# Editing a nanobody against UPF0122 protein GX754_09155

The target, UPF0122 protein GX754_09155 from Eubacteriales: MKNVYEIGLLADFYGQLLTRRQYEIIDMYYNNDYSLGEIAEHLGISRQGVYDNLKRGKNLLIGFEKKMGLVEKHLKREYAVKKIMELISELDARDTNSNNREGYRKIVECLESLKED

The starting nanobody: EVQLVESGGGVVQPGGSLRLSCAASGFTLRNYMIYWYRQAAGIERELIAAIRYDGISGYVDSVKGRFTISRDNSENTMYLQMNSLRAEDTGLYYCATADVRTRTAGPDYWGQGTLVTVSS

Predicted structure:
Amino acid sequence: MKNVYEIGLLADFYGQLLTRRQYEIIDMYYNNDYSLGEIAEHLGISRQGVYDNLKRGKNLLIGFEKKMGLVEKHLKREYAVKKIMELISELDARDTNSNNREGYRKIVECLESLKED
Amino acid sequence: EVQLVESGGGVVQPGGSLRLSCAASGFTLRNYMIYWYRQAAGIERELIAAIRYDGISGYVDSVKGRFTISRDNSENTMYLQMNSLRAEDTGLYYCATADVRTRTAGPDYWGQGTLVTVSS
Repeated sequence: MKNVYEIGLLADFYGQLLTRRQYEIIDMYYNNDYSLGEIAEHLGISRQGVYDNLKRGKNLLIGFEKKMGLVEKHLKREYAVKKIMELISELDARDTNSNNREGYRKIVECLESLKED
Repeated sequence: EVQLVESGGGVVQPGGSLRLSCAASGFTLRNYMIYWYRQAAGIERELIAAIRYDGISGYVDSVKGRFTISRDNSENTMYLQMNSLRAEDTGLYYCATADVRTRTAGPDYWGQGTLVTVSS
């Protein structure tokens, strides 16, 4: 069973594939907690128009992830880095050899560079 | 001034391989999402592969395991390696890019397309 991701996260990965109007509405609703009425007032369109754009935009984002899996791969990479950092911390805490501890520091630096944007 | 130029298309037998290139000029690819699309005759263009600026890549099921998208920021070029080609892979292949820092609809730049024909 595939994981269902938050729409805001999907928009961070796939928002460039949406229309500008779809992205604006998705961002206001899911990331900024605007109501349908507030979005409609802000954009000068009907509440039904807002709802229709949300539905289409949401379905597109979900479909892109079903096809491409970029979010899934990102989260797997993030989890793997976290687990490796935890293992290194455990080794560092128990190891008194100064050469080994310098190696652990270098590994941590490498892992930190992977978290860079 | 700003261009994406695809190359590497051609005629190939089923089971063969091709490597498509997409060279960017007038801008630097480093912070861009990179997409490959294909378009068979009479059909709308479909997204088949994407690679993020951080190297995470994804593929649709029909090409997964056979195609590899990559980027070479030092050459300002992106690639699509296509292996185990099939007749249904025939079509025009387009590269496209989008700047991750802008919240604009669709890719910012498109190439002209390069033709791949897999003869059956």

The site was mostly helical. The binder's CDR2 lay against target F13, L70, K73, H74, R77 and D117, CDR1 reached target L17, and CDR3 met target Q16, T19, R20 and Y23. Numbering runs sequentially along each chain rather than by an antibody scheme, and all edits were to the binder.

Every structure and change in binding here was computed, not measured.

## 1. M33->N, D54->S, A105->G

M33 grazed target F13 and L70, D54 formed a salt bridge with target R77, and A105 rested on target T19 and R20. With these edits, the binder was predicted to bind better, and it became the current lead.

N33 hydrogen-bonded to target Q16, S54 traded the salt bridge for a hydrogen bond and touched target D117, and G105 lay lightly along the surface. Removing a negative charge near target D117 may have helped, though no edit was tested alone.

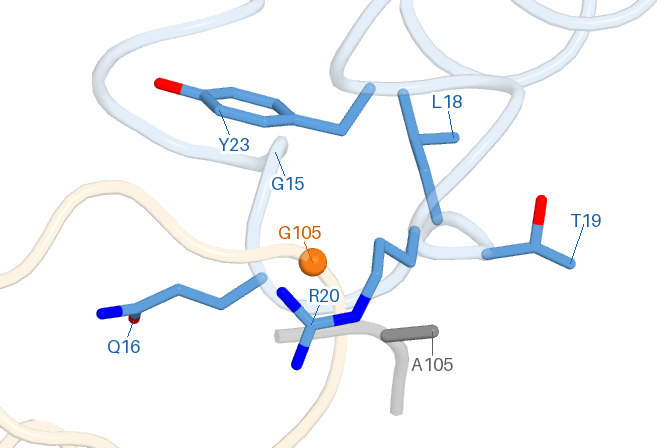
A105->G, with the old residue gray, the new one orange, and target residues including T19, R20 and Y23 blue. Only one of the repeated predictions is pictured each time, with dashes for its possible hydrogen bonds; the text follows the consensus of the predictions, so the two can differ.

## 2. G58->E, G106->S

G58 skimmed target M68, L70 and K73, while G106 made backbone hydrogen bonds with target Q16 and L18. The variant was predicted to lose much of its affinity and was dropped.

It could not be placed reliably on the target. Glutamate may have been too large and polar beside target M68 and L70.

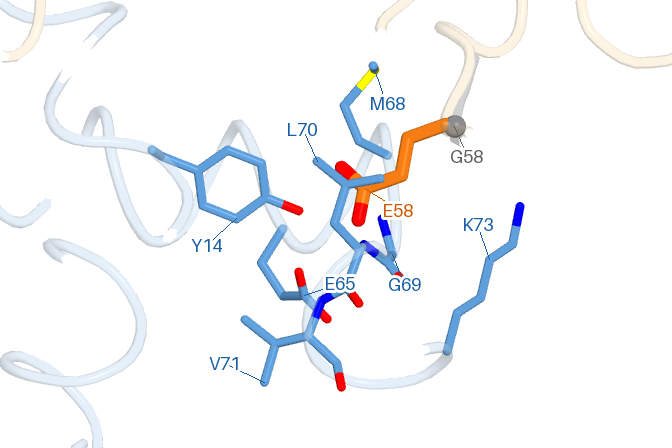
G58->E laid onto the earlier pose, near target M68, L70 and K73.

## 3. A50->E, R52->E

A50 brushed target M68 and L70. R52 lay against target F13 and L70 and hydrogen-bonded to the F13 backbone. With both glutamates, the modelled binder held the target far less firmly, so the current lead stayed.

No dependable pose emerged. Two carboxylates would probably be costly to bury against this hydrophobic patch.

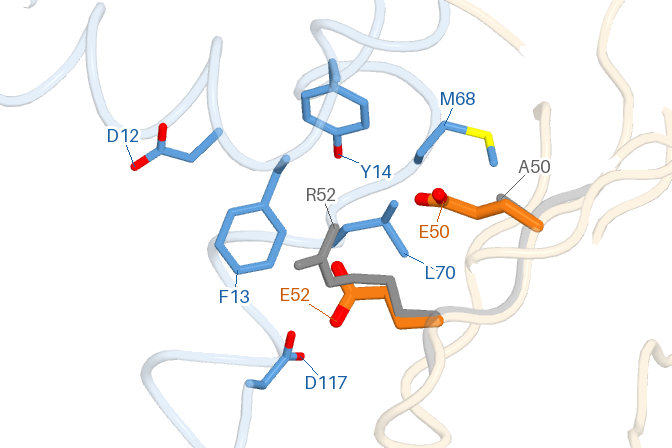
A50->E and R52->E laid onto the earlier pose, near target F13, M68 and L70.

## 4. I56->R, S57->G

I56 nestled among target L70, K73, H74 and R77, and S57 had a backbone hydrogen bond to target K73. In short, predicted binding was far worse, and neither edit was kept.

The binder's placement was uncertain. Arginine may have been repelled by the basic neighbours, and glycine may have loosened the loop.

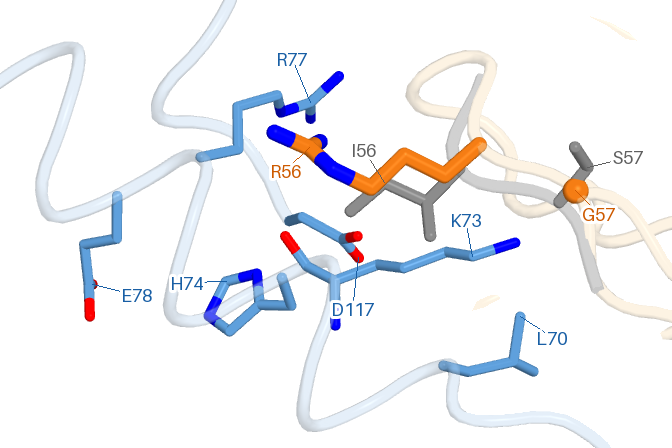
I56->R and S57->G laid onto the earlier pose, near target K73, H74 and R77.

## 5. Y35->W, R52->V

Y35 hydrogen-bonded to target Q16 and touched target L17, while R52 leaned on target F13 and L70. The pair seemed about binding-neutral in the prediction and was not adopted.

W35 lost the hydrogen bond but covered target Y14, L17 and L70, and V52 made only faint contact. Binder L47 and R103 lost their contacts with target L17 and D27, respectively. Broader aromatic packing plausibly offset these losses.

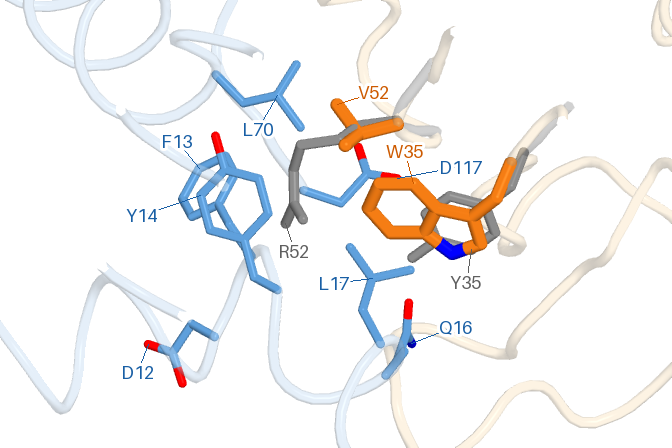
Y35->W and R52->V beside target F13, Y14, L17 and L70.

## 6. G58->D, R103->K

G58 sat close to target M68 and L70. R103 formed salt bridges with target D12 and D27 and lay against target Y23. The target was predicted to be engaged far worse than by the current lead, which stood.

There was no trustworthy pose to inspect. An acid at binder position 58 was again suspect, although lysine may also have failed to reproduce arginine's bridging geometry.

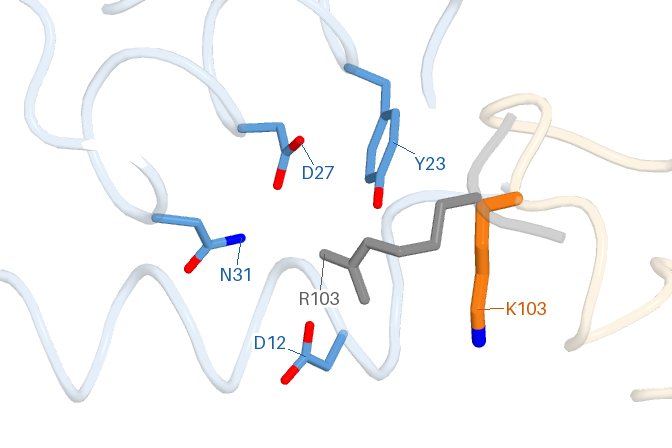
R103->K laid onto the earlier pose, near target D12, Y23 and D27.

## 7. V100->A, T104->R

Both old residues grazed target Q16, and T104 also brushed target R20 and Y23. With these edits, the binder was expected to bind better, and it became the current lead.

A100 stayed peripheral, while R104 settled against target R20 despite their like charges. That packing may have outweighed the repulsion, but the contacts did not clearly explain the gain.

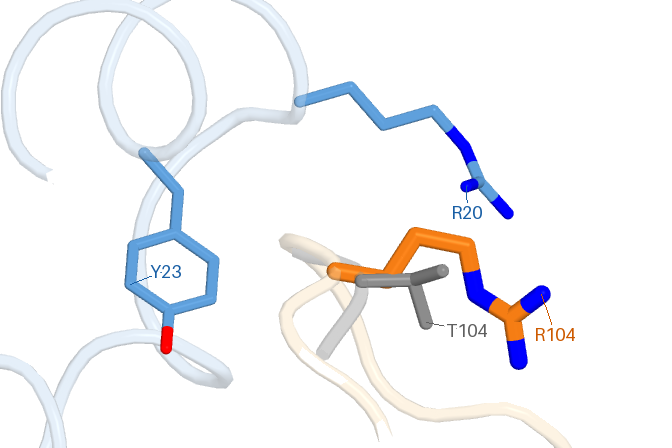
T104->R beside target R20 and Y23.

## 8. Y35->R, A50->V, S57->T, R103->Q

Y35 contacted target Q16 and L17, A50 skimmed target M68 and L70, S57 bonded to target K73, and R103 bridged target D12 and D27. A large loss of affinity was predicted, and the variant was discarded.

No reliable pose resulted. Plausible costs were the removal of the salt bridges and a new charge beside target L17.

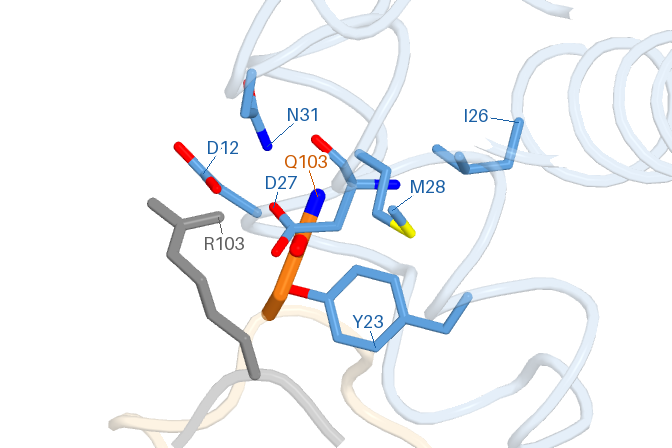
R103->Q laid onto the earlier pose, near target D12, Y23 and D27.

## 9. R52->T, Y53->S, S57->T, P107->L

R52 rested on target F13 and L70, Y53 brushed target E116 and D117, S57 bonded to target K73, and P107 grazed target Q16. The modelled binder held the target more firmly, and all four edits entered the current lead.

L107 fitted against target Q16 and L17, and T57 kept the backbone bond. T52 made little contact and S53 none that lasted, while binder L47, R103 and R104 lost some packing. Leucine's added nonpolar contact was a plausible source of the gain, but it was not isolated.

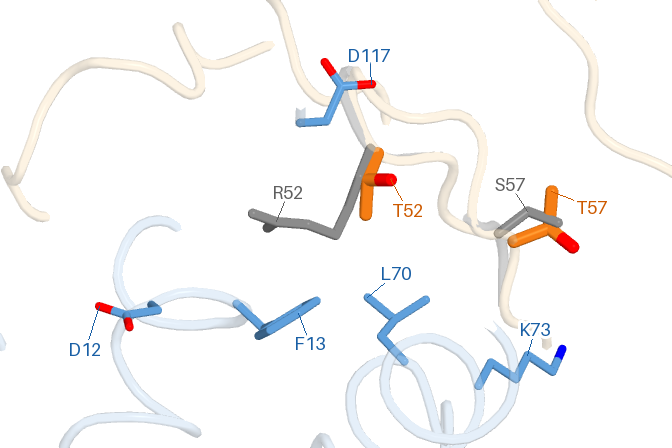
R52->T and S57->T beside target F13, L70 and K73.

## 10. I56->H, T57->K, R103->N, G105->I

I56 sat among target L70, K73, H74 and R77, T57 bonded to target K73, R103 paired with target D27, and G105 skimmed the surface around target T19. The predicted verdict was much worse binding, leaving the current lead unchanged.

The pose was unresolved. Disturbed CDR2 packing, a lost salt bridge or crowding at binder position 105 could each have contributed.

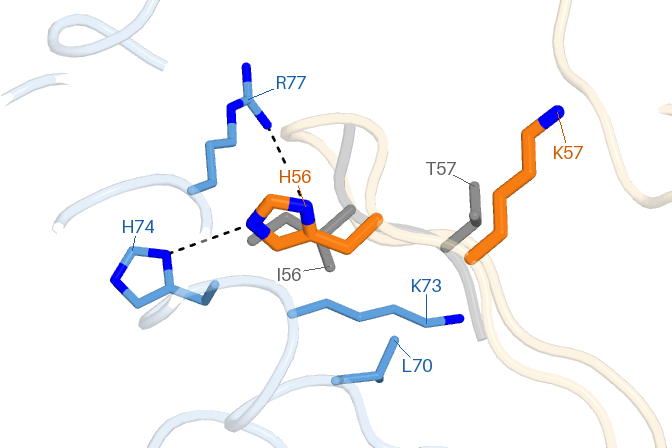
I56->H and T57->K with target L70, K73, H74 and R77.

## 11. S54->R, G106->M

S54 contacted target R77 and D117, and G106 paired with the backbone of target Q16 and L18. The edits seemed to hurt predicted binding and were set aside.

Both positions kept their backbone bonds. R54 added a hydrogen bond to the backbone of target E116, and M106 touched target T19 and R20. Binder R103 regained target Y23, while binder L107 swapped packing against target Q16 for a backbone bond. These mostly richer contacts did not explain the loss.

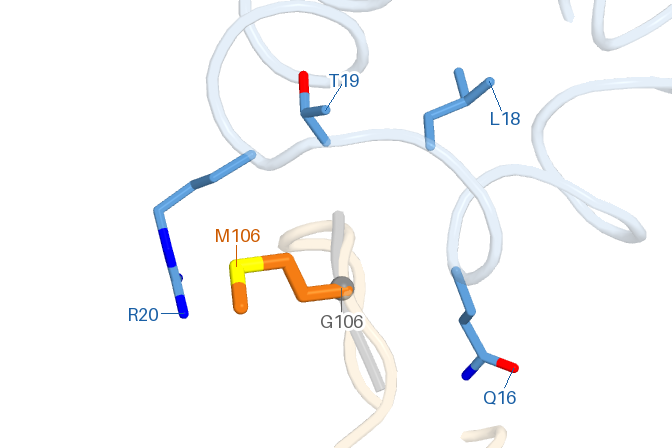
G106->M beside target Q16, L18, T19 and R20.

## 12. I56->V, T57->L, R103->N, G105->I

I56 and T57 held the helix around target K73, R103 paired with target D27, and G105 lay near target T19 and R20. The target was predicted to be engaged far worse than by the current lead, so the edits were dropped.

Placement was again unreliable. R103->N and G105->I were shared with trial 10, which cast suspicion on them without clearing the CDR2 edits.

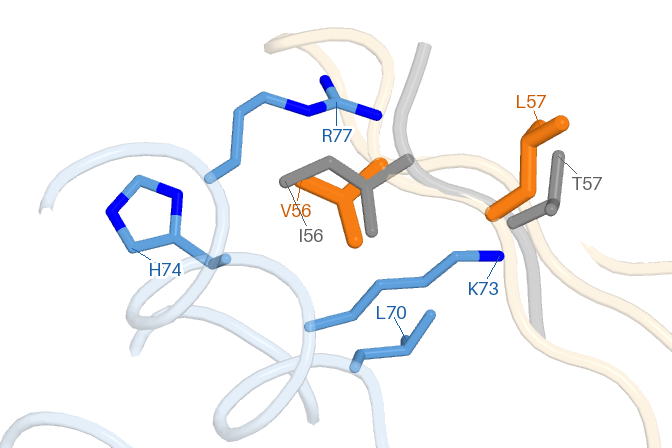
I56->V and T57->L with target L70, K73, H74 and R77.

## 13. A50->L, G58->K, Y59->W, G106->A

A50, G58 and Y59 lightly touched the patch around target M68, and G106 bonded to target Q16 and L18. With these edits, the binder was expected to bind far worse and was not retained.

No convincing pose was found. Every charged replacement of G58, positive or negative, had accompanied a large loss. This suggested little room for charge or bulk, though other edits were always present.

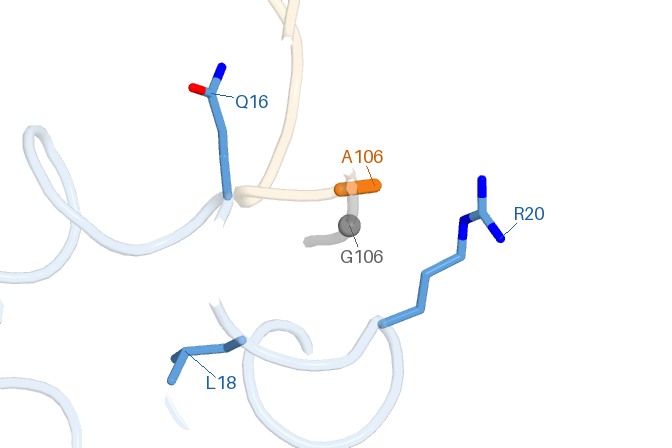
G106->A laid onto the earlier pose, near target Q16, L18 and R20.

## 14. G55->S, A100->V, R104->T, G105->A

G55 had no lasting contact, A100 grazed target Q16, and R104 and G105 lay near target R20. The variant, which restored three starting residues, was predicted to lose affinity, and the current lead remained.

S55, V100 and T104 made little or no contact. A105 pressed against target R20 and Y23, and binder G106 lost its backbone bond to target L18. Even a methyl group may have propped the loop away from the target.

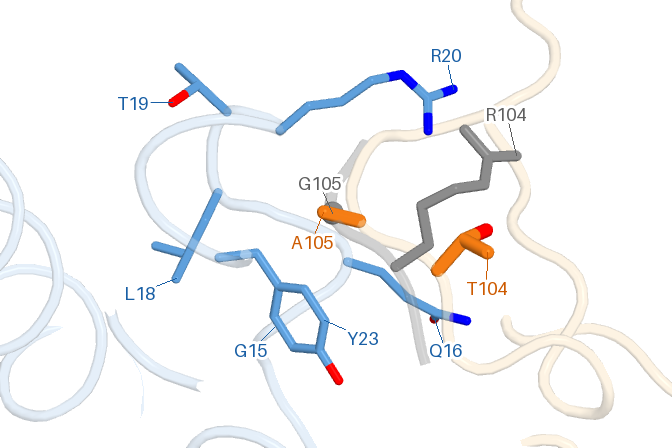
G105->A and R104->T beside target L18, R20 and Y23.

## 15. T102->Q, L107->A

T102 brushed target Q16, and L107 rested against target Q16 and L17. The modelled binder held the target less firmly, and the edits were not kept.

Q102 and A107 only skimmed target Q16. Losing leucine's packing was the likelier cause, consistent with trial 9.

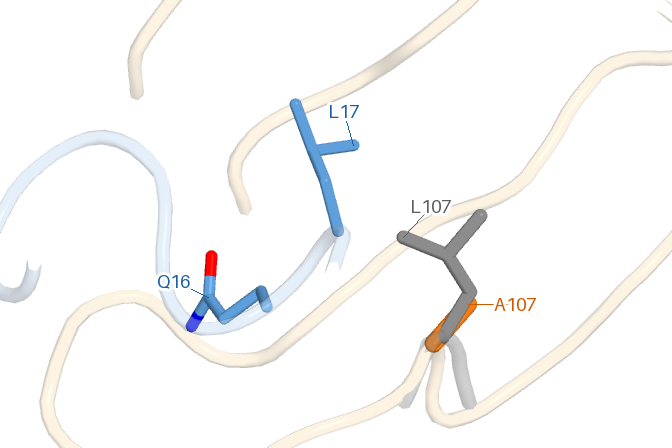
L107->A beside target Q16 and L17.

## 16. A100->T, G105->D

A100 grazed target Q16, and G105 lay along the surface around target T19 and R20. Put briefly, predicted binding was far worse, and the current lead stood.

D105 gained a salt bridge with target R20, but T100 had no steady contact, and binder N33 and D99 lost their hydrogen bonds to target Q16. Accommodating aspartate probably shifted the binder at a cost the salt bridge could not repay.

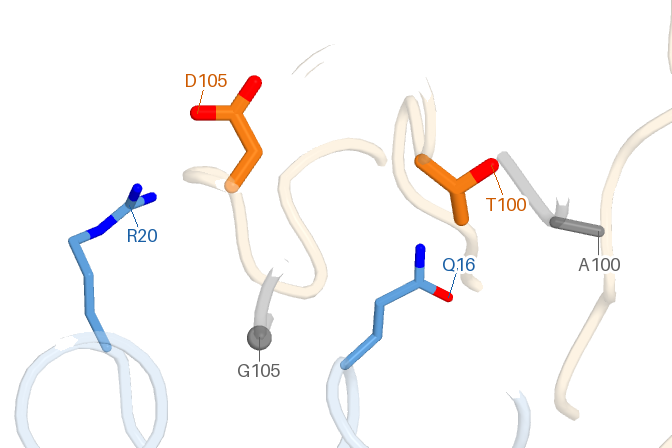
G105->D and A100->T near target Q16 and R20, with the old binder laid onto the new pose.

## The final design and what the target wants

The best design came from trial 9: EVQLVESGGGVVQPGGSLRLSCAASGFTLRNYNIYWYRQAAGIERELIAAITSSGITGYVDSVKGRFTISRDNSENTMYLQMNSLRAEDTGLYYCATADARTRRGGLDYWGQGTLVTVSS

It carried M33->N, R52->T, Y53->S, D54->S, S57->T, V100->A, T104->R, A105->G and P107->L. It was predicted to bind far better than the start, with moderate confidence in the modelled interface.

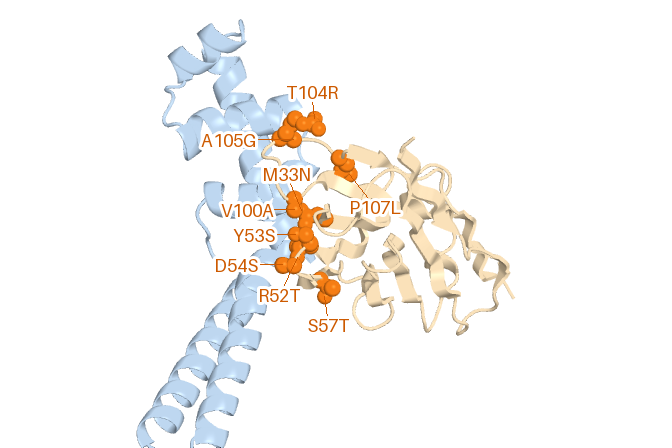
The final complex, with the target pale blue, the binder pale orange and side chains that differ from the start as orange spheres.

The predictions favored a binder that surrounded target Q16 with hydrogen bonds from N33, Y35 and the backbones of D99 and G106. They also favored glycine at binder position 105, an aromatic residue at 35 and leucine at 107 against target L17, and arginine at 103 facing target D27. In CDR2, they favored hydrophobic I56 against the helix spanning target L70 to R77, flanked by small polar residues at 54 and 57 making backbone bonds.

Because edits came in groups, these preferences remain inferences. The predictions argued against charges at binder positions 35, 50, 56 and 58, side chains at 105 and 106, and replacing R103. Extra contacts alone did not guarantee better predicted binding.